The target is a DUF3783 domain-containing protein from Desulfobacterales.

Target sequence: MTEAGTFNKVEKSDRQMYGERKIIVCGYPATEHLLIQAVIGRTGISDLPVAFADESCLEKTLKEIIALPDMFGLAANSRMRRAVILSGITNEELHHIMDSYRAIGLPGQLWATLTPTSEGWTLKALLDELSAEREAFRKRQTN

Starting minibinder sequence: MSKELRKELLDLVQLFIDEAKAGNGIPPSVFLDLLETYAYRIKKKHKEDEDAEEVYEELLRKIEAIRKGEQKIIDGLEEFKEYLENFQ

Predicted starting complex, target first:
């Protein structure tokens, strides 16, 4: 049994983060797409559309990608950096998704949630920034 | 800056400092995204306060410095807390 998440002190209820509900899954090979759908399904989260972003999405803004239909890009292969970008979910849903992902043991991926700043960035710019950020944080840690 | 805006932002920043110290298990990228999102809500709530945009933009600059590795999360947030406390 899990208490409400880390940030419940401010409002006492799960807070929905910024944006329309969507999960953007970037850079996964087509052979893993059914597994990703199962991972999301096991969370029990309803009404969470999925976009499988591939290289055709690199010049689209996150806002444009969020507007794509549910299951866009299913089975399209991609070799982009692996990332999961979450929009419009609650803090509780965030934890469930992350826990479900960790349980399956897929290779590490970049994580982000949509913000007022990033919604206007291209997917390419966001992935570049997330990669640079991960490297900067890694350099601060001892091996 | 109104008392309410200052209080809400200070409370938010302190919450995030406390969570960073406790080790919350959230990736740093998401932690910072959430801080931006919650601060954005506070700014919108106080849109009639002429200082709201300025202090929000300062938080974004602090977040960017943290993302680039120029400051540790806790150090940057403590500096922003001091900025808020000293804002005239």
């Amino acid at each position: 049994m899990t208490e409400a998440g880390t940030f419940n002190k401010v409002e006492k209820s799960d807070r929905q983060m910024y944006g329309e509900r969507k999960i953007i899954v970037c850079g996964y090979p087509a052979t893993e797409h059914l597994l990703i759908q199962a991972v999301i399904g096991r969370t029990g989260i309803s009404d969470l559309p999925v976009a499988f972003a591939d290289e055709s999405c690199l010049e689209k803004t996150l806002k444009e990608i969020i507007a794509l239909p549910d299951m866009f890009g299913l089975a399209a292969n991609s070799r982009m950096r692996r990332a999961v970008i979450l929009s419009g979910i609650t803090n509780e849903e965030l934890h469930h998704i992350m826990d479900s992902y960790r349980a399956i043991g897929l290779p590490g991926q970049l994580w982000a949630t949509l913000t007022p700043t990033s919604e206007g960035w291209t997917l390419k710019a966001l992935l570049d920034e997330l990669s640079a950020e991960r490297e900067a944080f890694r350099k601060r840690q001892t091996n | 800056m109104s008392k309410e805006l200052r209080k809400e932002l200070l409370d938010l920043v302190q919450l995030f400092i406390d969570e960073a110290k406790a080790g919350n298990g959230i990736p740093p990228s998401v932690f910072l995204d959430l801080l931006e999102t919650y601060a954005y809500r506070i700014k919108k709530k106080h849109k009639e306060d002429e200082d709201a945009e300025e202090v929000y933009e300062e938080l974004l600059r602090k977040i960017e410095a943290i993302r680039k590795g120029e400051q540790k999360i806790i150090d940057g947030l403590e500096e922003f807390k001091e900025y808020l406390e000293n804002f005239q």

Every structure and effect described here rests on a computer prediction of the interface, not on a measurement.

In the binder's third helix, I66 grazes target F137, while R67 lies against target E133 and forms a salt bridge with it. Would you expect I66E with R67A to help the binder engage? No, the pair should hinder it severely, and no reliable pose emerges. Removing a salt bridge while adding an acid near E133 is a plausible cause, though the mutations cannot be judged separately. The starting design remains the incumbent, the best so far.

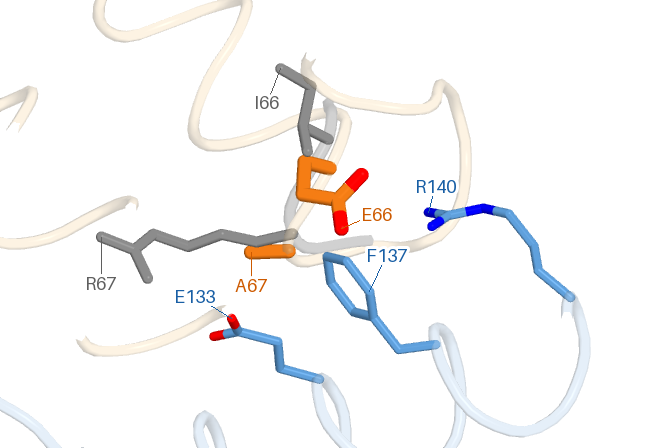
R67A and I66E overlaid on the incumbent's pose, with old side chains gray, new ones orange, and target E133, F137 and R140 blue. The close-ups each come from a single predicted structure, whose polar contacts are dashed; the text counts only contacts that most of the models share.

R41, in the binder's second helix, hydrogen-bonds to the backbone of target Q16 but sits near another positive charge, target R15. Does the R41K variant retain less affinity than the incumbent? No, it is predicted to hold more. K41 bonds to the backbones of both D14 and Q16 on the target. Lysine is still positive, but its compact tip probably reaches these carbonyls without crowding R15. R41K is carried forward.

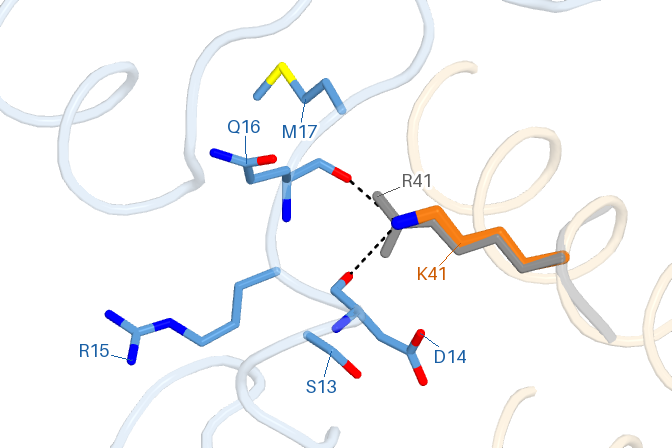
R41K beside target S13 through M17.

On the same helix, binder S29 hydrogen-bonds to the backbone of target W111, and binder Y38 brushes target D14 and R15. Is S29K with Y38W bad news for binding? Yes, the prediction is very bad news, with no dependable pose to inspect. Both side chains grow and either may fit poorly, so the incumbent stays.

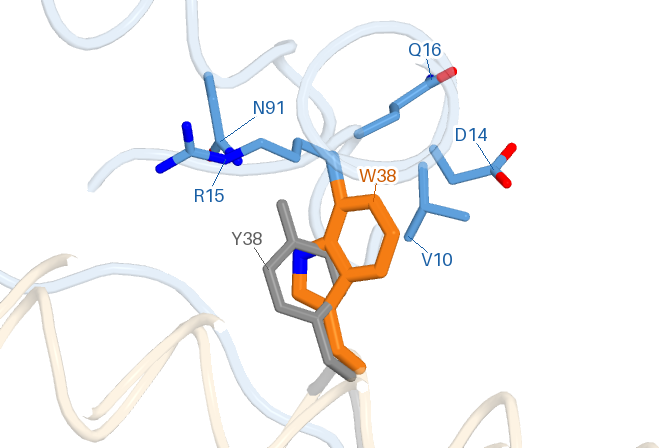
Y38W near target D14, R15, Q16 and N91.

Binder K68, in the third helix, skims target A136, and I73, in the fourth, rests on target F137. Does K68R with I73V favor binding or disfavor it? It strongly disfavors predicted binding and is dropped. The binder cannot be placed with confidence, so it is only a guess that the shorter valine loses hold of the aromatic ring.

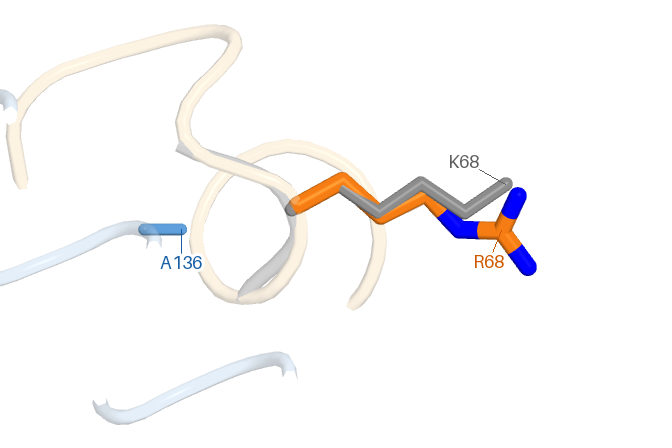
K68R beside target A136.

P27, in the loop before the binder's second helix, nestles against target M98 and W111, near binder S29 and its bond to the W111 backbone. Should P27W with S29Y help engagement? No, it is expected to do great harm, and no trustworthy pose results. Two large rings may not fit where small residues approach the target closely. Neither is kept.

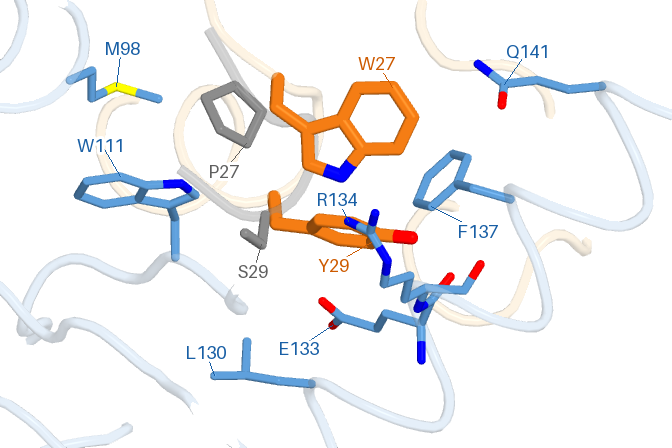
S29Y and P27W among target M98, W111, E133 and F137.

E36, in the binder's second helix, hydrogen-bonds to target T115 and T117, while binder R67 pairs with target E133. Does a variant with E36Y and R67Y retain less affinity? Yes, far less is predicted, and its placement is uncertain. Tyrosines probably replace these charged groups poorly, although this round cannot divide the blame. The incumbent stands.

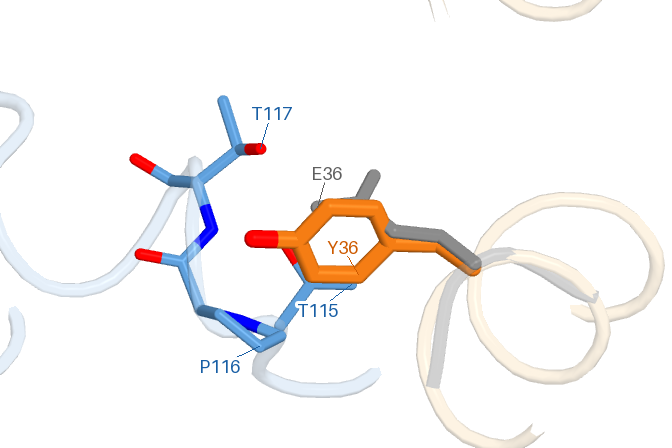
E36Y overlaid on the incumbent's pose by target T115, P116 and T117.

Now take binder E36 alone, with its bonds to both target threonines, including the T117 backbone. May I ask whether E36T is bad news? Yes, modelled binding falls sharply. T36 still touches T115, but the hydrogen bonds vanish, as does the one from binder K41 to target D14. The site seems to need glutamate's reach and accepting oxygens, so E36 stays.

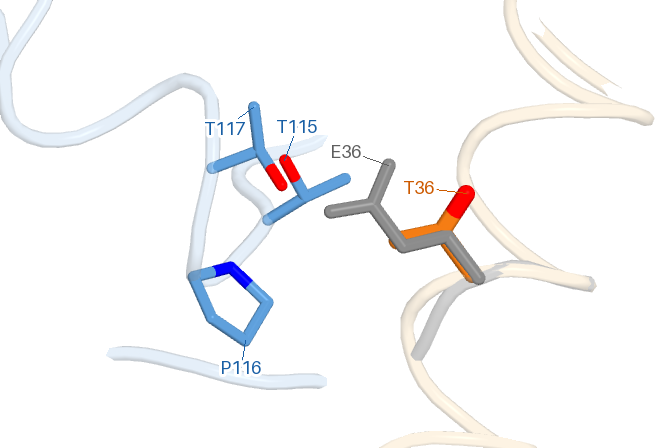
E36T with target T115, P116 and T117.

Midway along that helix, binder D33 bonds to the backbone of target T113 and touches T115, while binder L34 lies against target F7 and M17. Does D33H with L34N favor binding or disfavor it? It heavily disfavors it in the prediction, leaving no credible pose. A disturbed hydrogen bond or a polar amide on a greasy patch could each be responsible. Both mutations are discarded.

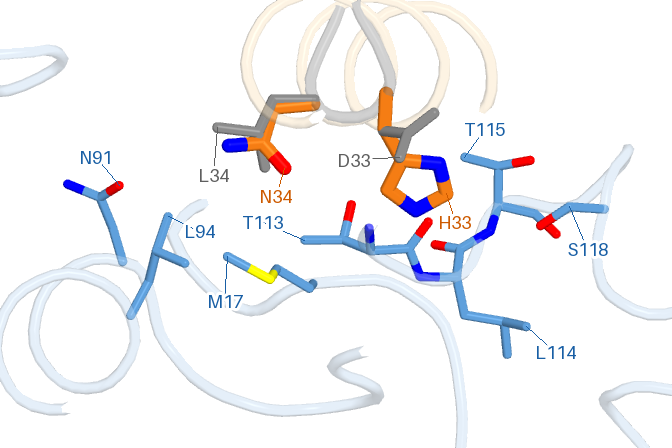
L34N and D33H overlaid on the incumbent's pose near target M17, L94, T113 and T115.

A turn beyond L34 and its contacts with target F7 and M17, binder T37 leans on target M17 and Y18. Would you expect L34M with T37S to help? Yes, it should. Both new residues touch M17, and S37 bonds to the Y18 backbone. Binder Y38 gains a bond to the backbone of target R15, and binder S29 switches from target W111 to E133. Flexible methionine and smaller serine may together let the helix settle better. Both join K41 in the incumbent.

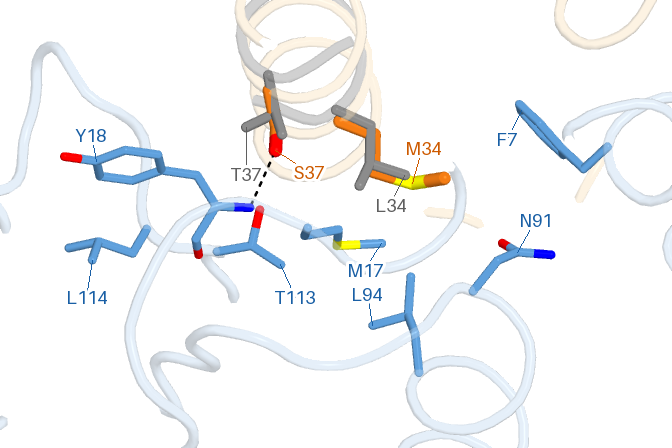
L34M and T37S among target F7, M17, Y18 and L94.

Q71, in the loop after the binder's third helix, makes only glancing contact with target R140. Does Q71H retain less affinity than the incumbent? No, computed affinity is about the same. Histidine also just grazes R140, suggesting that neither side chain contributes much. Q71 is retained.

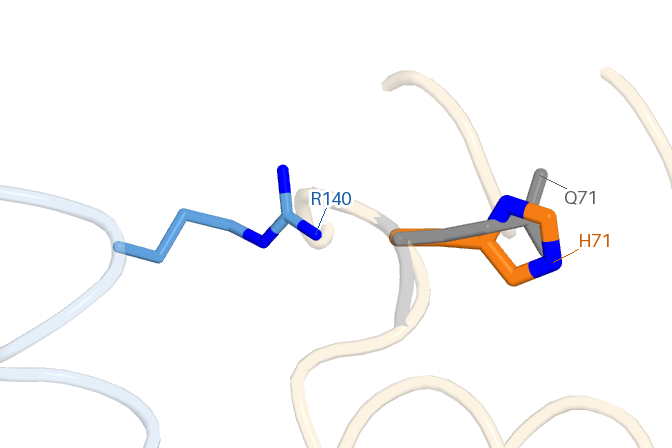
Q71H beside target R140.

Binder Y38 now rests on target R15 and bonds to its backbone, and binder R67 still pairs with target E133. Is Y38E with R67Y bad news? Yes, predicted binding is much weaker, and the incumbent holds. E38 forms a salt bridge with R15, but Y67 merely touches E133. Binder S37 and I66 also lose their contacts with target M17 and F137, respectively. The new charge pair apparently cannot repay these losses.

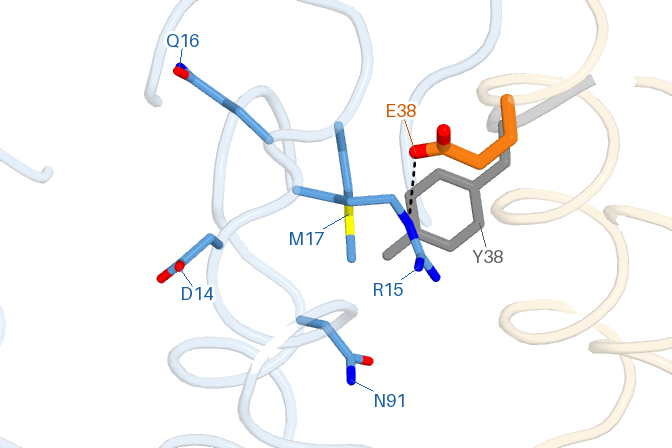
Y38E near target D14, R15, Q16 and M17.

Binder K41 currently bonds to the backbones of target S13, D14 and Q16, while binder Q71 brushes target R140. Does K41R with Q71H favor binding or disfavor it? It is computed to disfavor it greatly. R41 keeps only the Q16 bond, H71 remains peripheral, and binder Y38 and E70 lose hydrogen bonds. Since Q71H alone changes little and lysine has already outperformed arginine, K41R is the likely cause. Neither is adopted.

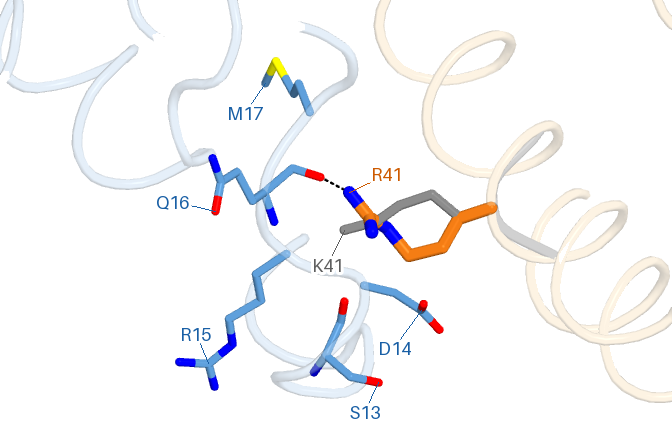
K41R alongside target S13 through M17.

Binder S29 hydrogen-bonds to target E133, and binder I66 sits against target F137. Would you expect S29V with I66F to aid engagement? No, it should hinder it. V29 touches E133 and F137, binder L32 also meets F137, and the F66 backbone bonds to target R140. These gains may not offset the missing serine hydroxyl, though neither mutation is tested alone. The incumbent is unchanged.

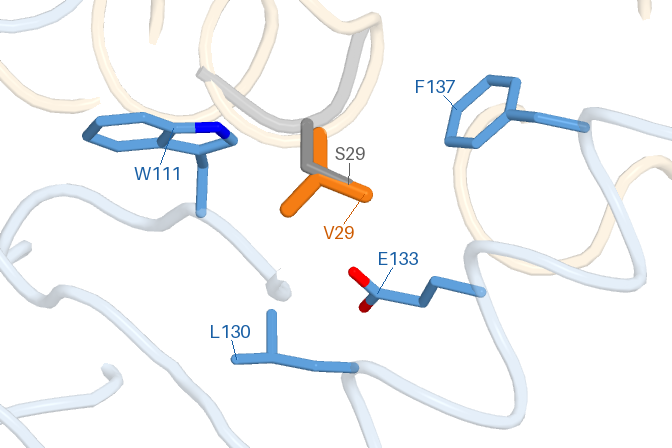
S29V among target W111, L130, E133 and F137.

The binder's loop residue E70 bonds to target R140 through its own backbone. Does E70L retain less affinity? Yes, much less is expected, and no firm pose is found. Leucine has the same backbone, so that contact does not explain the result. Perhaps an acid simply suits a loop near arginine better. E70 stays.

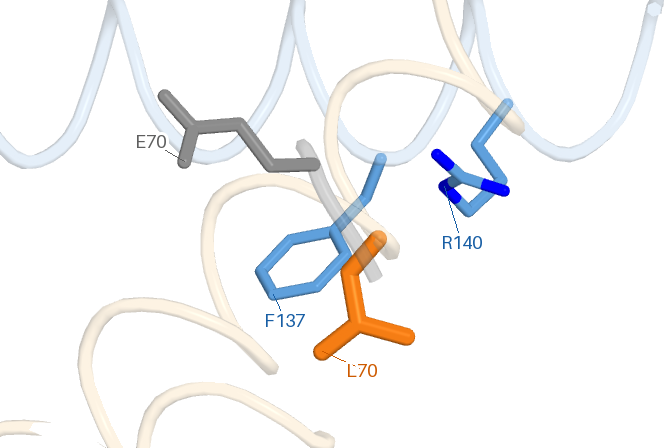
E70L overlaid on the incumbent's pose near target F137 and R140.

In the loop before the binder's second helix, the G25 backbone bonds to target R102, while farther along the chain I66 touches target F137. Might G25A with I66K be bad news? Yes, modelled binding weakens, and the pair is set aside. Neither new residue keeps a steady target contact, and binder G69 and E70 lose their backbone bonds to target R140. Alanine may restrict the loop's shape, and lysine may be a poorer partner for the ring.

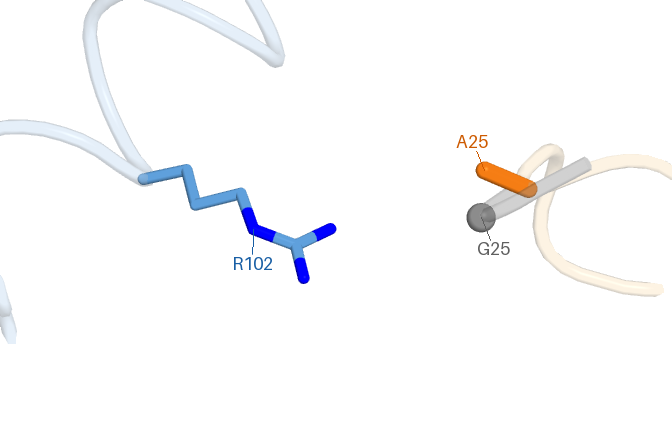
G25A beside target R102.

Where the binder's second helix begins, P27 meets target M98 and W111, and P28 meets target F137. Does P27Q with P28E favor binding or disfavor it? It strongly disfavors predicted binding, with no convincing pose. The prolines probably supply rigidity and nonpolar surface that flexible polar residues lack, and both remain.

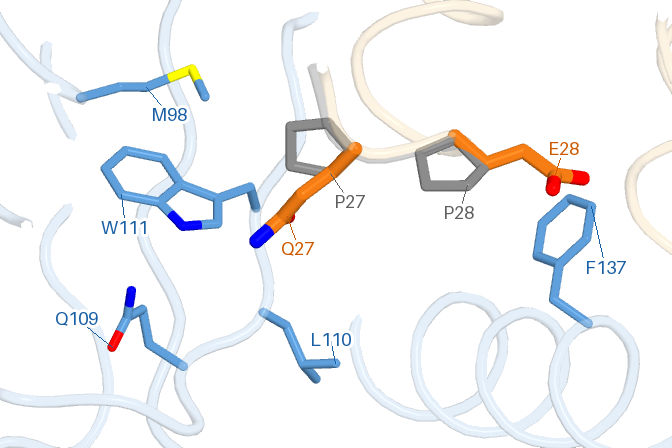
P27Q and P28E overlaid on the incumbent's pose by target M98, W111 and F137.

F16, in the binder's first helix, has no stable target contact in the incumbent, and L32, in the second, only just reaches target F137. Would you expect F16H with L32F to help? Yes, it should improve engagement. F32 settles against F137, while H16 makes no lasting contact. Binder M34 reaches target N91, the R67 backbone bonds to target R140, and S29 returns from target E133 to W111. Binder I66 leaves F137, and binder E64 no longer sits near the like charge of target E129. Aromatic packing is the most visible explanation, but a contribution from F16H cannot be excluded. Both are kept.

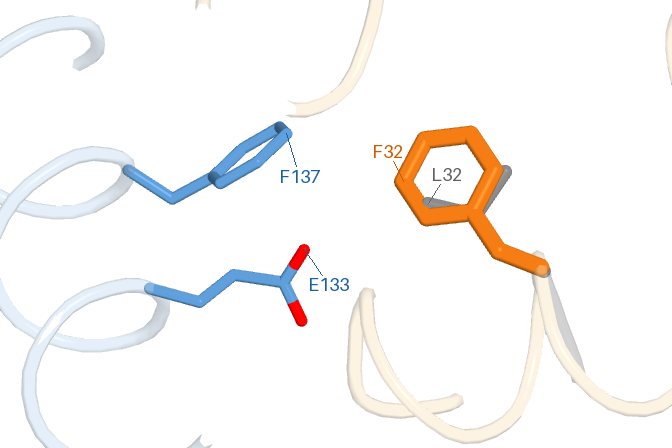
L32F with target E133 and F137.

The best design overall carries F16H, L32F, L34M, T37S and R41K, and is predicted to bind far better than the start, with a confidently modelled interface.

Final sequence: MSKELRKELLDLVQLHIDEAKAGNGIPPSVFFDMLESYAYKIKKKHKEDEDAEEVYEELLRKIEAIRKGEQKIIDGLEEFKEYLENFQ

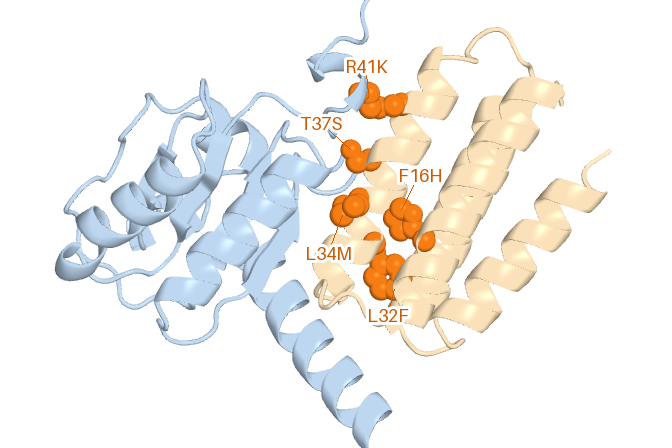
The whole final complex, with the target pale blue, the binder pale orange, and side chains that differ from the start as orange spheres.

The predictions favor a binder whose second helix and preceding loop carry most of the interface. At one end, they favor P27 against target M98 and W111, a small polar residue at 29, and nonpolar P28, F32 and I73 around target F137. In the middle, they favor D33 at the backbone of target T113 and a full-length glutamate at 36 for target T115 and T117. Around target S13 to Y18, they favor flexible, hydrophobic M34, with S37, Y38 and K41 bonding to the target's backbone. From the third helix, R67 adds a salt bridge to target E133.

Single mutations give the clearest warnings, against threonine at binder position 36, arginine at 41 and leucine at 70. With less certainty about each residue, the paired predictions also argue against replacing G25 or the two prolines, adding bulk at 29, and giving up the positive charge at 67.